Side-chain choices for a minibinder against a glucose-subfamily PTS IIA component

How does a small helical protein grip a surface where greasy and polar groups lie side by side? The target is the IIA component of a glucose-subfamily phosphotransferase system (PTS) from Erysipelotrichales, and its site mixes methionines and other nonpolar residues with carboxylates and histidines. Covering the nonpolar groups is generally favorable, but any polar group stripped of water needs a new partner.

The target sequence: MGLFKKKDKYLKAFTSGKIIPITEVPDEVFAQKMMGDGIAIYPDNNIIVAPCDGKITAIMENTEHAVGITLANGVELLIHVGLDTVNLTEKIFSVKVAKESYVHTGEELITFDKVRLKELGYQDITMLVILDTGNTKKLEILSETEAIINQTNIIKYID

The starting minibinder, 90 residues long: SLLERQIKELFEKAEGAVKRVPNKKIREKALAEYNKALKEVKANPNNPKLQVKYFREMLAMFMDPVSSDDFQKLAKIYKKIVEEAKRILQ

The two are predicted to dock like this:
């Protein structure tokens, strides 16, 4: 029976903390879903991990605060740490992966100096945006309110 | 065609948006993404799906450096391009 029925697949939480809907992000580009639907997490920690297996297809090279991931099914994700963080002049973020490399769920993508970022007056709210739904038949943002890094399911999809 | 006019409008607005980026190093990186999209879209004149992909990549890189006002205008044109591409590919 299970061999002939497609199974639900999940994206895992990319950090731990309070989950909010993308529409509640205090930035109009994200809140109005201008690049797509998604969620945000107010992180309890300073580590961002891969929510899925995939290929790193984009990195914000200057500040290293965002990465793009493309899944085998064509889903494209953007994970973006903080708001207005492109304006930083000191090194706060460190991307731990190379462009065009492959990652597995739970692999570290970005670490950041959370204390220093706060001292500089920046928010560390972290967004995951679905840039392209790829070949999925159904993609659903789950209604969880708290995330445990690499454990909590945040998005459900069927290939 | 409608798609060709929308693409022309997007590139014209995108060029303006890049020029208004105040920080030189940030502007240079945004310009590089603009030029990459321009090259790839021109190389693929009959492939709406690929054209949309390169615009999406450019806009993802513009999200931060480009002003919110400029980005909102670009996003609106991009959504029209996506709609027209879907219509053509039906």
């Amino acid at each position: 029976m299970g061999l002939f029925k497609k199974k639900d697949k999940y994206l895992k939480a990319f950090t731990s903390g309070k989950i909010i809907p993308i529409t509640e992000v205090p930035d109009e580009v994200f809140a109005q879903k201008m690049m797509g639907d998604g969620i945000a997490i107010y992180p309890d920690n300073n580590i961002i991990v891969a929510p899925c297996d995939g290929k790193i297809t984009a990195i914000m090279e200057n500040t290293e605060h965002a990465v793009g991931i493309t899944l085998a099914n064509g889903v494209e994700l953007l994970i973006h740490v903080g708001l207005d963080t492109v304006n930083l002049t000191e090194k706060i973020f460190s991307v731990k992966v190379a462009k065009e490399s492959y990652v597995h769920t739970g692999e570290e993508l970005i670490t950041f100096d959370k204390v220093r970022l706060k001292e500089l007056g920046y928010q560390d709210i972290t967004m995951l945006v679905i840039l392209d739904t790829g070949n999925t038949k159904k993609l659903e943002i789950l209604s969880e309110t708290e995330a445990i890094i690499n454990q909590t399911n945040i998005i459900k999809y069927i290939d | 065609s409608l798609l060709e006019r929308q693409i022309k409008e997007l590139f014209e607005k995108a060029e303006g948006a890049v020029k208004r980026v105040p920080n030189k190093k940030i502007r240079e990186k945004a310009l590089a993404e603009y030029n990459k999209a321009l090259k790839e879209v021109k190389a693929n004149p009959n492939n709406p799906k690929l054209q949309v992909k390169y615009f999406r990549e450019m806009l993802a890189m513009f999200m931060d450096p480009v002003s919110s006002d400029d980005f909102q205008k670009l996003a609106k044109i991009y959504k029209k391009i996506v709609e027209e591409a879907k219509r053509i590919l039906q």

Every structure and outcome here is predicted, and none comes from a measurement. Each mutant is compared with the parent, the best design so far, and its substitutions carry forward only if it does better. Substitutions always refer to the binder.

What does Q72K/K79M do to the starting design?

Result: Computed binding goes down sharply. In the binder's fourth helix, Q72 rests against target M34, while K79 grazes target K33 and M34. The mutant has no reliably predicted placement on the target, so its new contacts are unknown. Moving a positive charge along this helix may suit the methionine poorly, but neither substitution can be singled out.

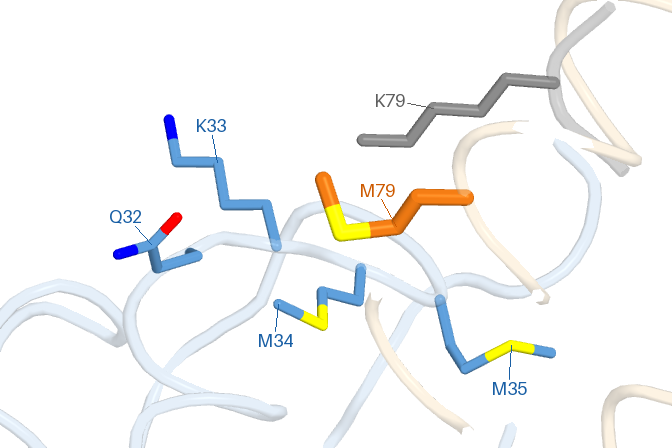
K79M near target Q32, K33, M34 and M35, with the old side chain in gray, the new one in orange and target residues in blue. The close-ups each come from a single predicted structure, whose polar contacts are dashed; the text follows the consensus of the predictions, so the two can differ.

How does R56F/F71I fare?

Result: There is a large drop in computed binding. The parent's R56, in helix 3, forms salt bridges with target E76 and D132, and its F71, in helix 4, lies against target V29, M34 and M35. Phenylalanine cannot pair with a carboxylate, and isoleucine is smaller than the ring it replaces. Either could explain why no dependable complex emerges.

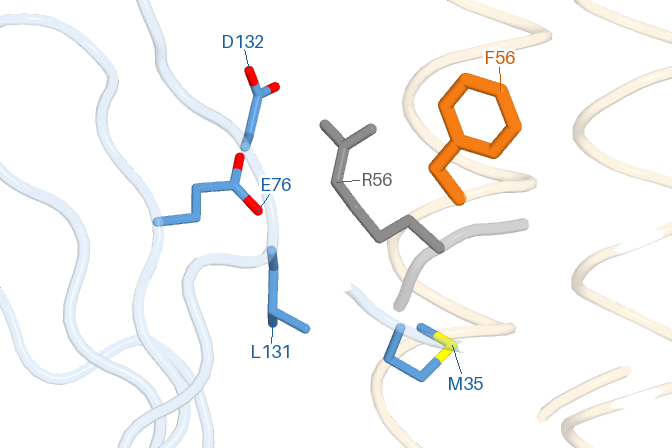
R56F with target M35, E76, L131 and D132.

What about R56N/M63W?

Result: Computed binding goes far down, and the binder's position becomes uncertain. Asparagine is short and neutral, so it cannot supply the arginine's salt bridges. Binder M63, in helix 3, nestles among target V29, F30, M35 and L78, where a rigid indole may fit less readily than a flexible chain.

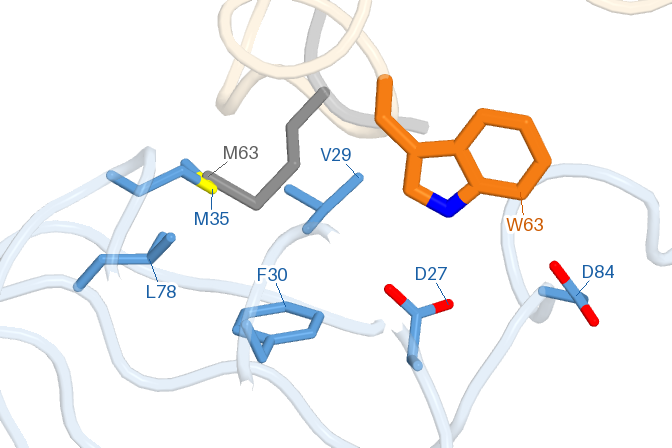
M63W amid target D27, V29, F30, M35, L78 and D84.

Which way does D64L/F71V move computed binding?

Result: Down, by a wide margin. In the parent, D64 of helix 3 hydrogen bonds to target H65 and H80. Leucine has a similar shape but no side-chain oxygens, and valine offers the target's methionines much less surface than binder F71 does. With no trustworthy model of this complex, both remain suspects.

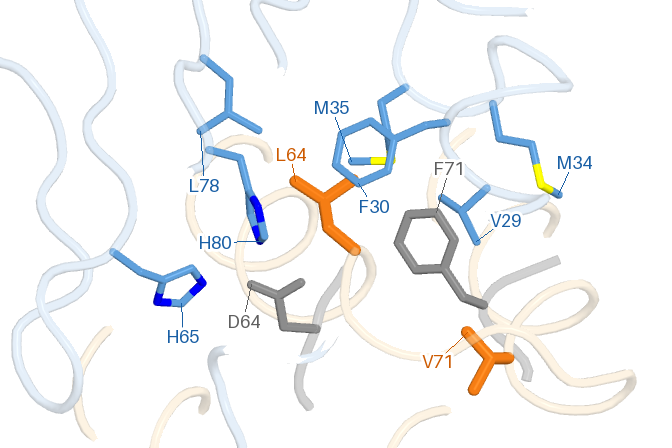
D64L and F71V with target V29, M34, M35, H65 and H80.

Suppose the mutant is M63Y/S68W. What follows?

Result: Computed binding falls steeply, with no settled binding arrangement. Binder M63 sits in a nonpolar cluster, whereas S68, in helix 4, only brushes target V29. Adding aromatic rings at both positions might crowd this region, although the pair does not reveal what each does alone.

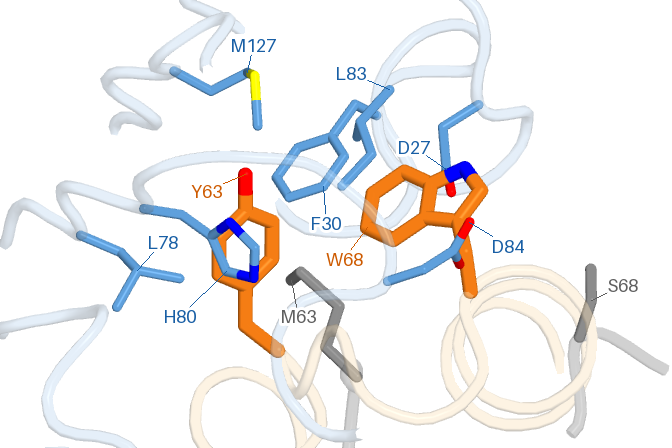
M63Y and S68W near target D27, F30, L78, H80 and D84.

Does K36Y/F71Y help or hurt?

Result: It sends computed binding far down. The parent's K36, in helix 2, lies near target K99, so removing its charge could ease a repulsion. Tyrosine at binder position 71, however, brings a hydroxyl into a nonpolar contact. That cost may outweigh any relief, but the mutant's placement is too uncertain to tell.

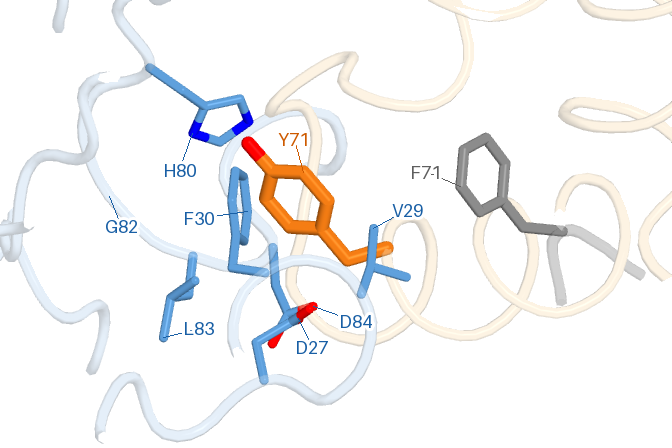
F71Y with target D27, V29, F30, H80 and D84.

What happens with the single substitution D64P?

Result: Computed binding goes down heavily, and here the loss belongs to one position. Proline cannot make the aspartate's hydrogen bonds to target H65 and H80, and it lacks the backbone NH that a helix normally uses. Lost polar contacts, a distorted helix 3 or both could account for the absence of a convincing complex.

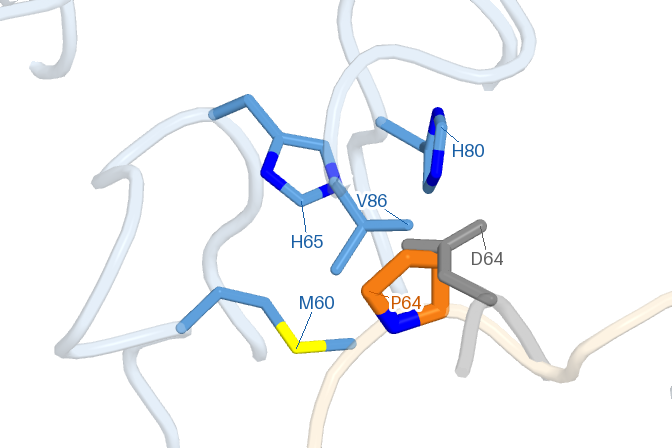
D64P beside target M60, H65, H80 and V86.

How does F71L/Q72M compare with the parent?

Result: Its computed binding is much lower, and its contacts cannot be assigned. The parent's F71 and Q72 both lean on target M34. Leucine and methionine are chemically reasonable neighbors for that residue, so the result suggests that shape and reach matter here as well as greasiness.

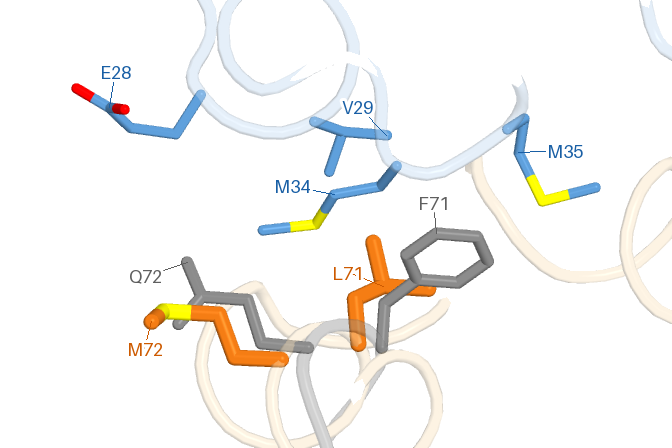
F71L and Q72M with target E28, V29, M34 and M35.

What should we expect of R56I/D64G?

Result: Computed binding drops a long way. The mutant gives up both the salt bridges to target E76 and D132 and the hydrogen bonds to target H65 and H80, and glycine may also loosen the helix. No clear docking is predicted, and the loss cannot be divided between the substitutions.

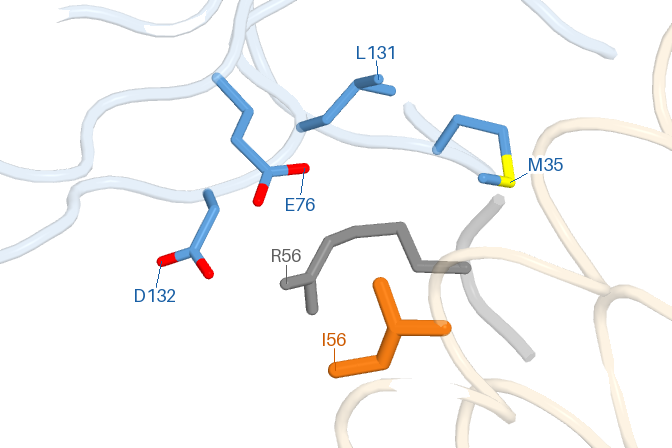
R56I near target M35, E76, L131 and D132.

And A75I, on its own?

Result: Down goes computed binding, and severely. Binder A75, in helix 4, presents just a methyl group to target M34. The mutant yields no credible bound structure, but a plausible inference is that the helix approaches too closely here to accommodate a bulky, branched side chain.

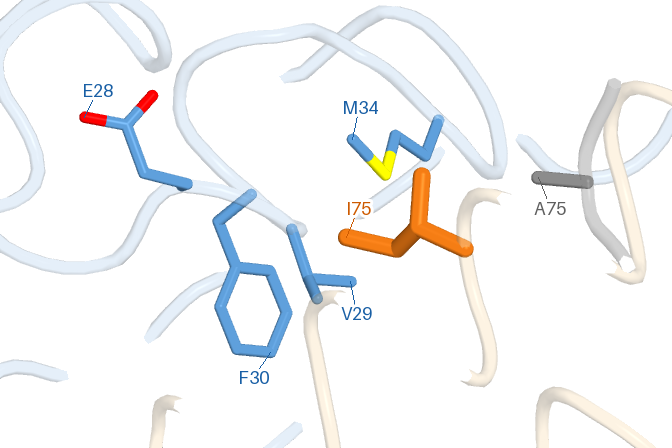
A75I with target E28, V29, F30 and M34.

What is the effect of K29S/L59I?

Result: Computed binding goes down greatly, leaving the interface undefined. In the parent, K29 of helix 2 lies along target N62, and L59 of helix 3 meets target M35. Serine may be too short for the former contact, while isoleucine, branching nearer the backbone than leucine, may upset the latter.

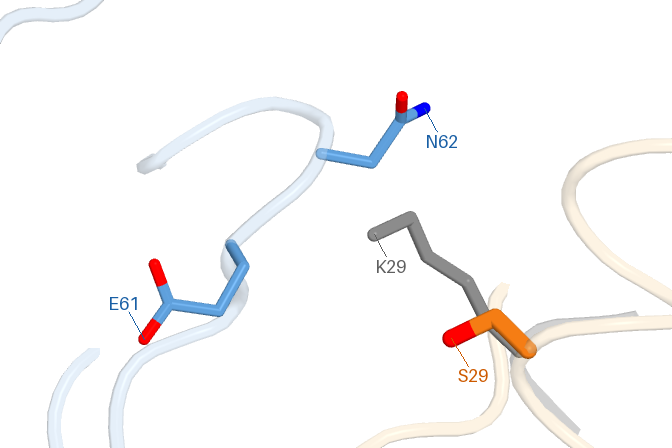
K29S beside target E61 and N62.

Where does I26T/M61L leave us?

Result: With far lower computed binding, and the same parent. Binder I26, in helix 2, touches target V86, and binder M61, in helix 3, touches target M60. Threonine is more polar than isoleucine and leucine is shorter than methionine, so either contact could suffer. The predicted geometry is too doubtful to decide.

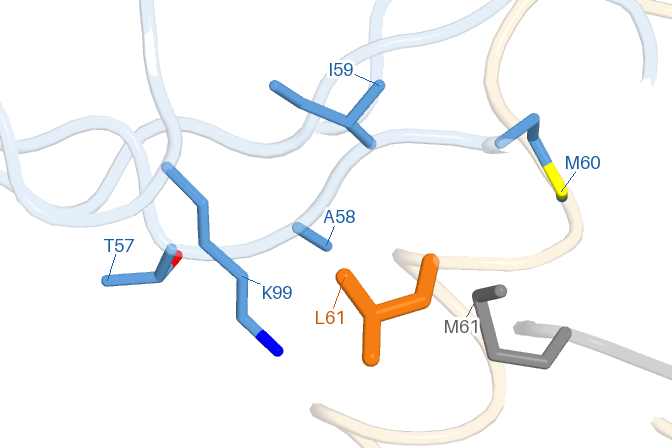
M61L with target T57, A58, I59, M60 and K99.

Does computed binding go up or down with K53R/M61F?

Result: It goes down substantially. Binder K53, in helix 3, is only just within reach of target E76, and arginine preserves its charge. Phenylalanine likewise keeps a nonpolar partner for target M60. The mutant cannot be placed reliably, and the parent's contacts do not explain so large a loss.

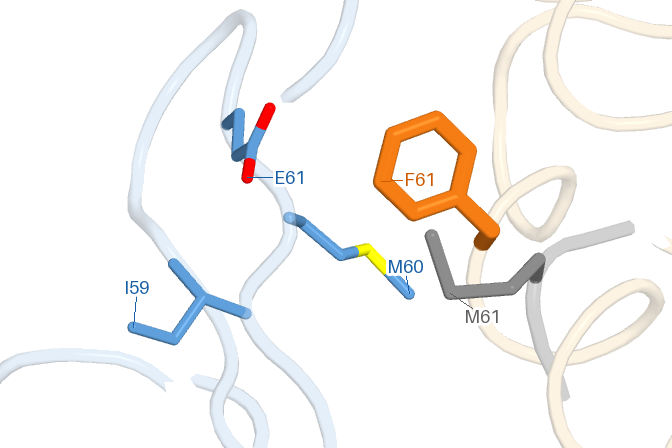
M61F near target I59, M60 and E61.

What does S68W do by itself?

Result: Computed binding falls far below that of the parent, which is still the starting design. A serine that skims target V29 becomes the largest of the side chains, and no well-defined complex results. The indole may lack room with the rest of the binder as it stands.

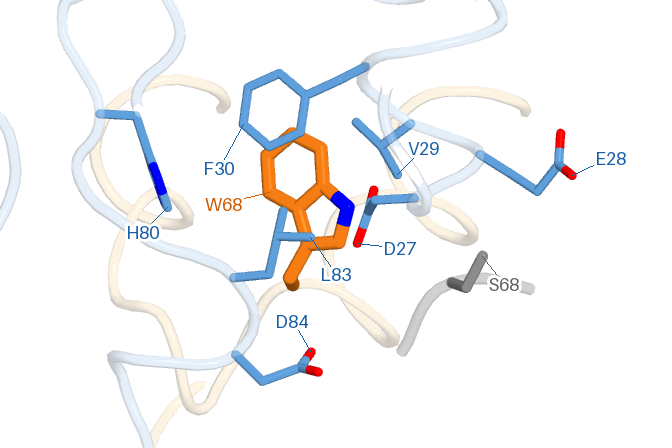
S68W with target D27, E28, V29, F30, H80 and D84.

What does P65L/S68W do?

Result: Computed binding goes up sharply, and this mutant becomes the parent. Where serine scarcely reached target V29, binder W68 lies against target D27, V29 and F30 and hydrogen bonds to D27. An indole suits such a mixed patch, having a broad nonpolar face and an NH donor. Binder L65, in helix 3, only grazes target V86, as the proline did.

The whole binder also shifts. Its D64 gains contact with target M60 and hydrogen bonds to the backbone of target E61 and N62. Binder I26 leaves target V86, binder M63 leaves target V29, and binder K36 moves away from the like charge of target K99.

Since S68W alone does badly, P65L makes the difference when tryptophan is present. Perhaps removing proline frees the backbone between helices 3 and 4 to seat the ring. P65L is not tested alone, so its independent worth is unknown.

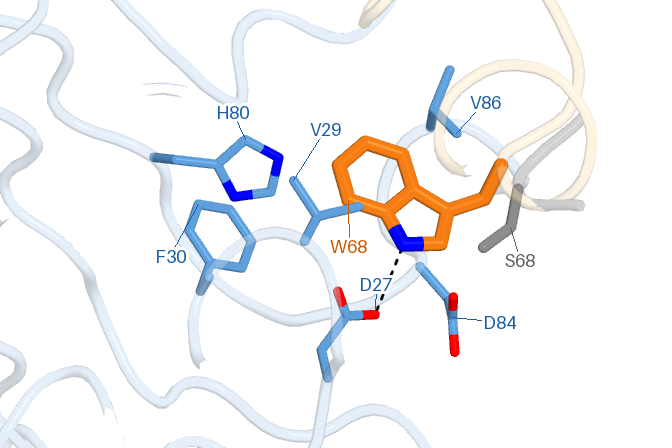
S68W with target D27, V29, F30, H80, D84 and V86.

How does this parent respond to L65I/K79D?

Result: Its computed binding goes down steeply. In the shifted arrangement, binder K79 hydrogen bonds to the backbone of target Q32 and lies across target M34. Aspartate has neither the donor group nor the long carbon chain for that job. Isoleucine at binder position 65 could also constrain the helix, and without a dependable complex the effects stay entangled.

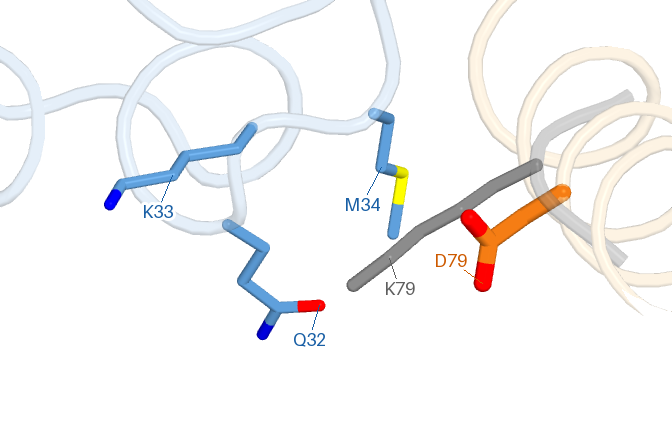
K79D beside target Q32, K33 and M34.

What comes of M63Q/D64V?

Result: A large fall in computed binding, with no secure placement. The parent's M63 contacts target L78, while its D64 hydrogen bonds to the backbone of target E61, N62 and T63 and to the T63 side chain. Valine cannot accept those bonds, and glutamine offers an amide to a leucine. Either mismatch could be responsible, and the parent stays.

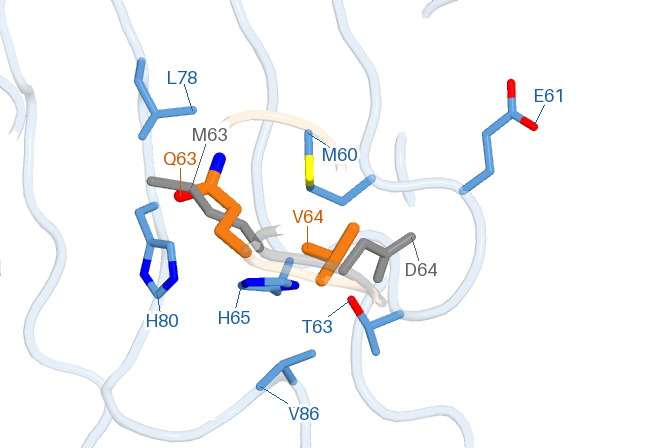
D64V and M63Q with target M60, E61, T63, H65, L78 and H80.

How does A60V fare?

Result: Computed binding goes up, and the substitution is kept. Binder A60, in helix 3, makes only glancing contact with target M60, whereas V60 rests against target L131. The added methyl groups probably fill spare room beside that leucine. Unlike binder position 75, this alanine site appears to have space for a branched side chain.

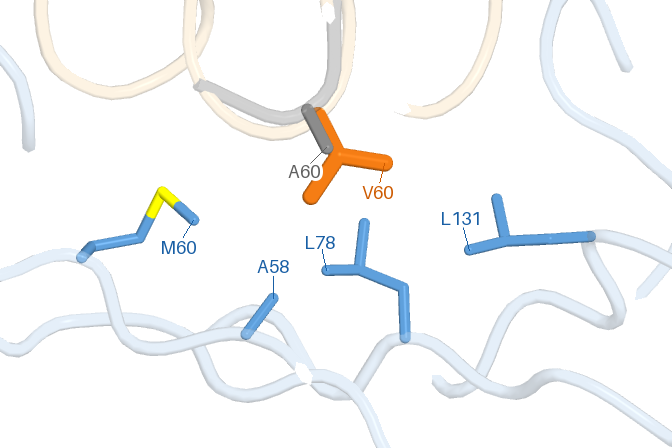
A60V among target A58, M60, L78 and L131.

The best design overall is A60V/P65L/S68W, whose computed binding is far above that of the starting design.

Its sequence: SLLERQIKELFEKAEGAVKRVPNKKIREKALAEYNKALKEVKANPNNPKLQVKYFREMLVMFMDLVSWDDFQKLAKIYKKIVEEAKRILQ

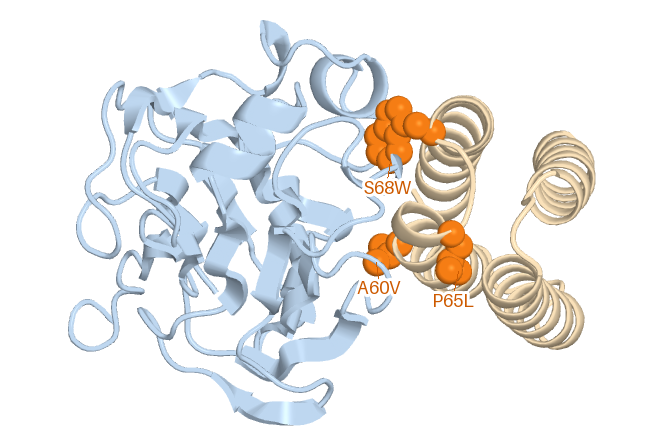
The whole final complex, with the target in pale blue, the binder in pale orange and the side chains that differ from the start as orange spheres.

What, then, does this target want from a binder? The predictions favor an interface carried by helices 3 and 4. On helix 3, they favor a long, positive side chain at binder position 56 for target E76 and D132, and a short hydrogen-bond acceptor, D64, for the target loop from E61 to T63. Between them belong moderately sized nonpolar residues, with binder L59, V60 and M63 meeting target M35, L131 and L78, respectively.

On helix 4, they favor W68 against target D27, V29 and F30, provided leucine accompanies it at binder position 65. Binder F71 covers target V29 and M35, and binder Y78 also meets that methionine. Binder Q72, a small A75, K76 and K79 gather around target M34, with Q72 hydrogen bonding to target E28 and K79 to the backbone of target Q32.

The clearest things to avoid in the binder are proline at 64, isoleucine at 75 and tryptophan at 68 while proline remains at 65, each of which sharply lowers the starting design's computed binding. The predictions also disfavor every mutant that replaces binder R56, M63, F71 or K79, although that evidence comes from paired substitutions and is less certain for any one position.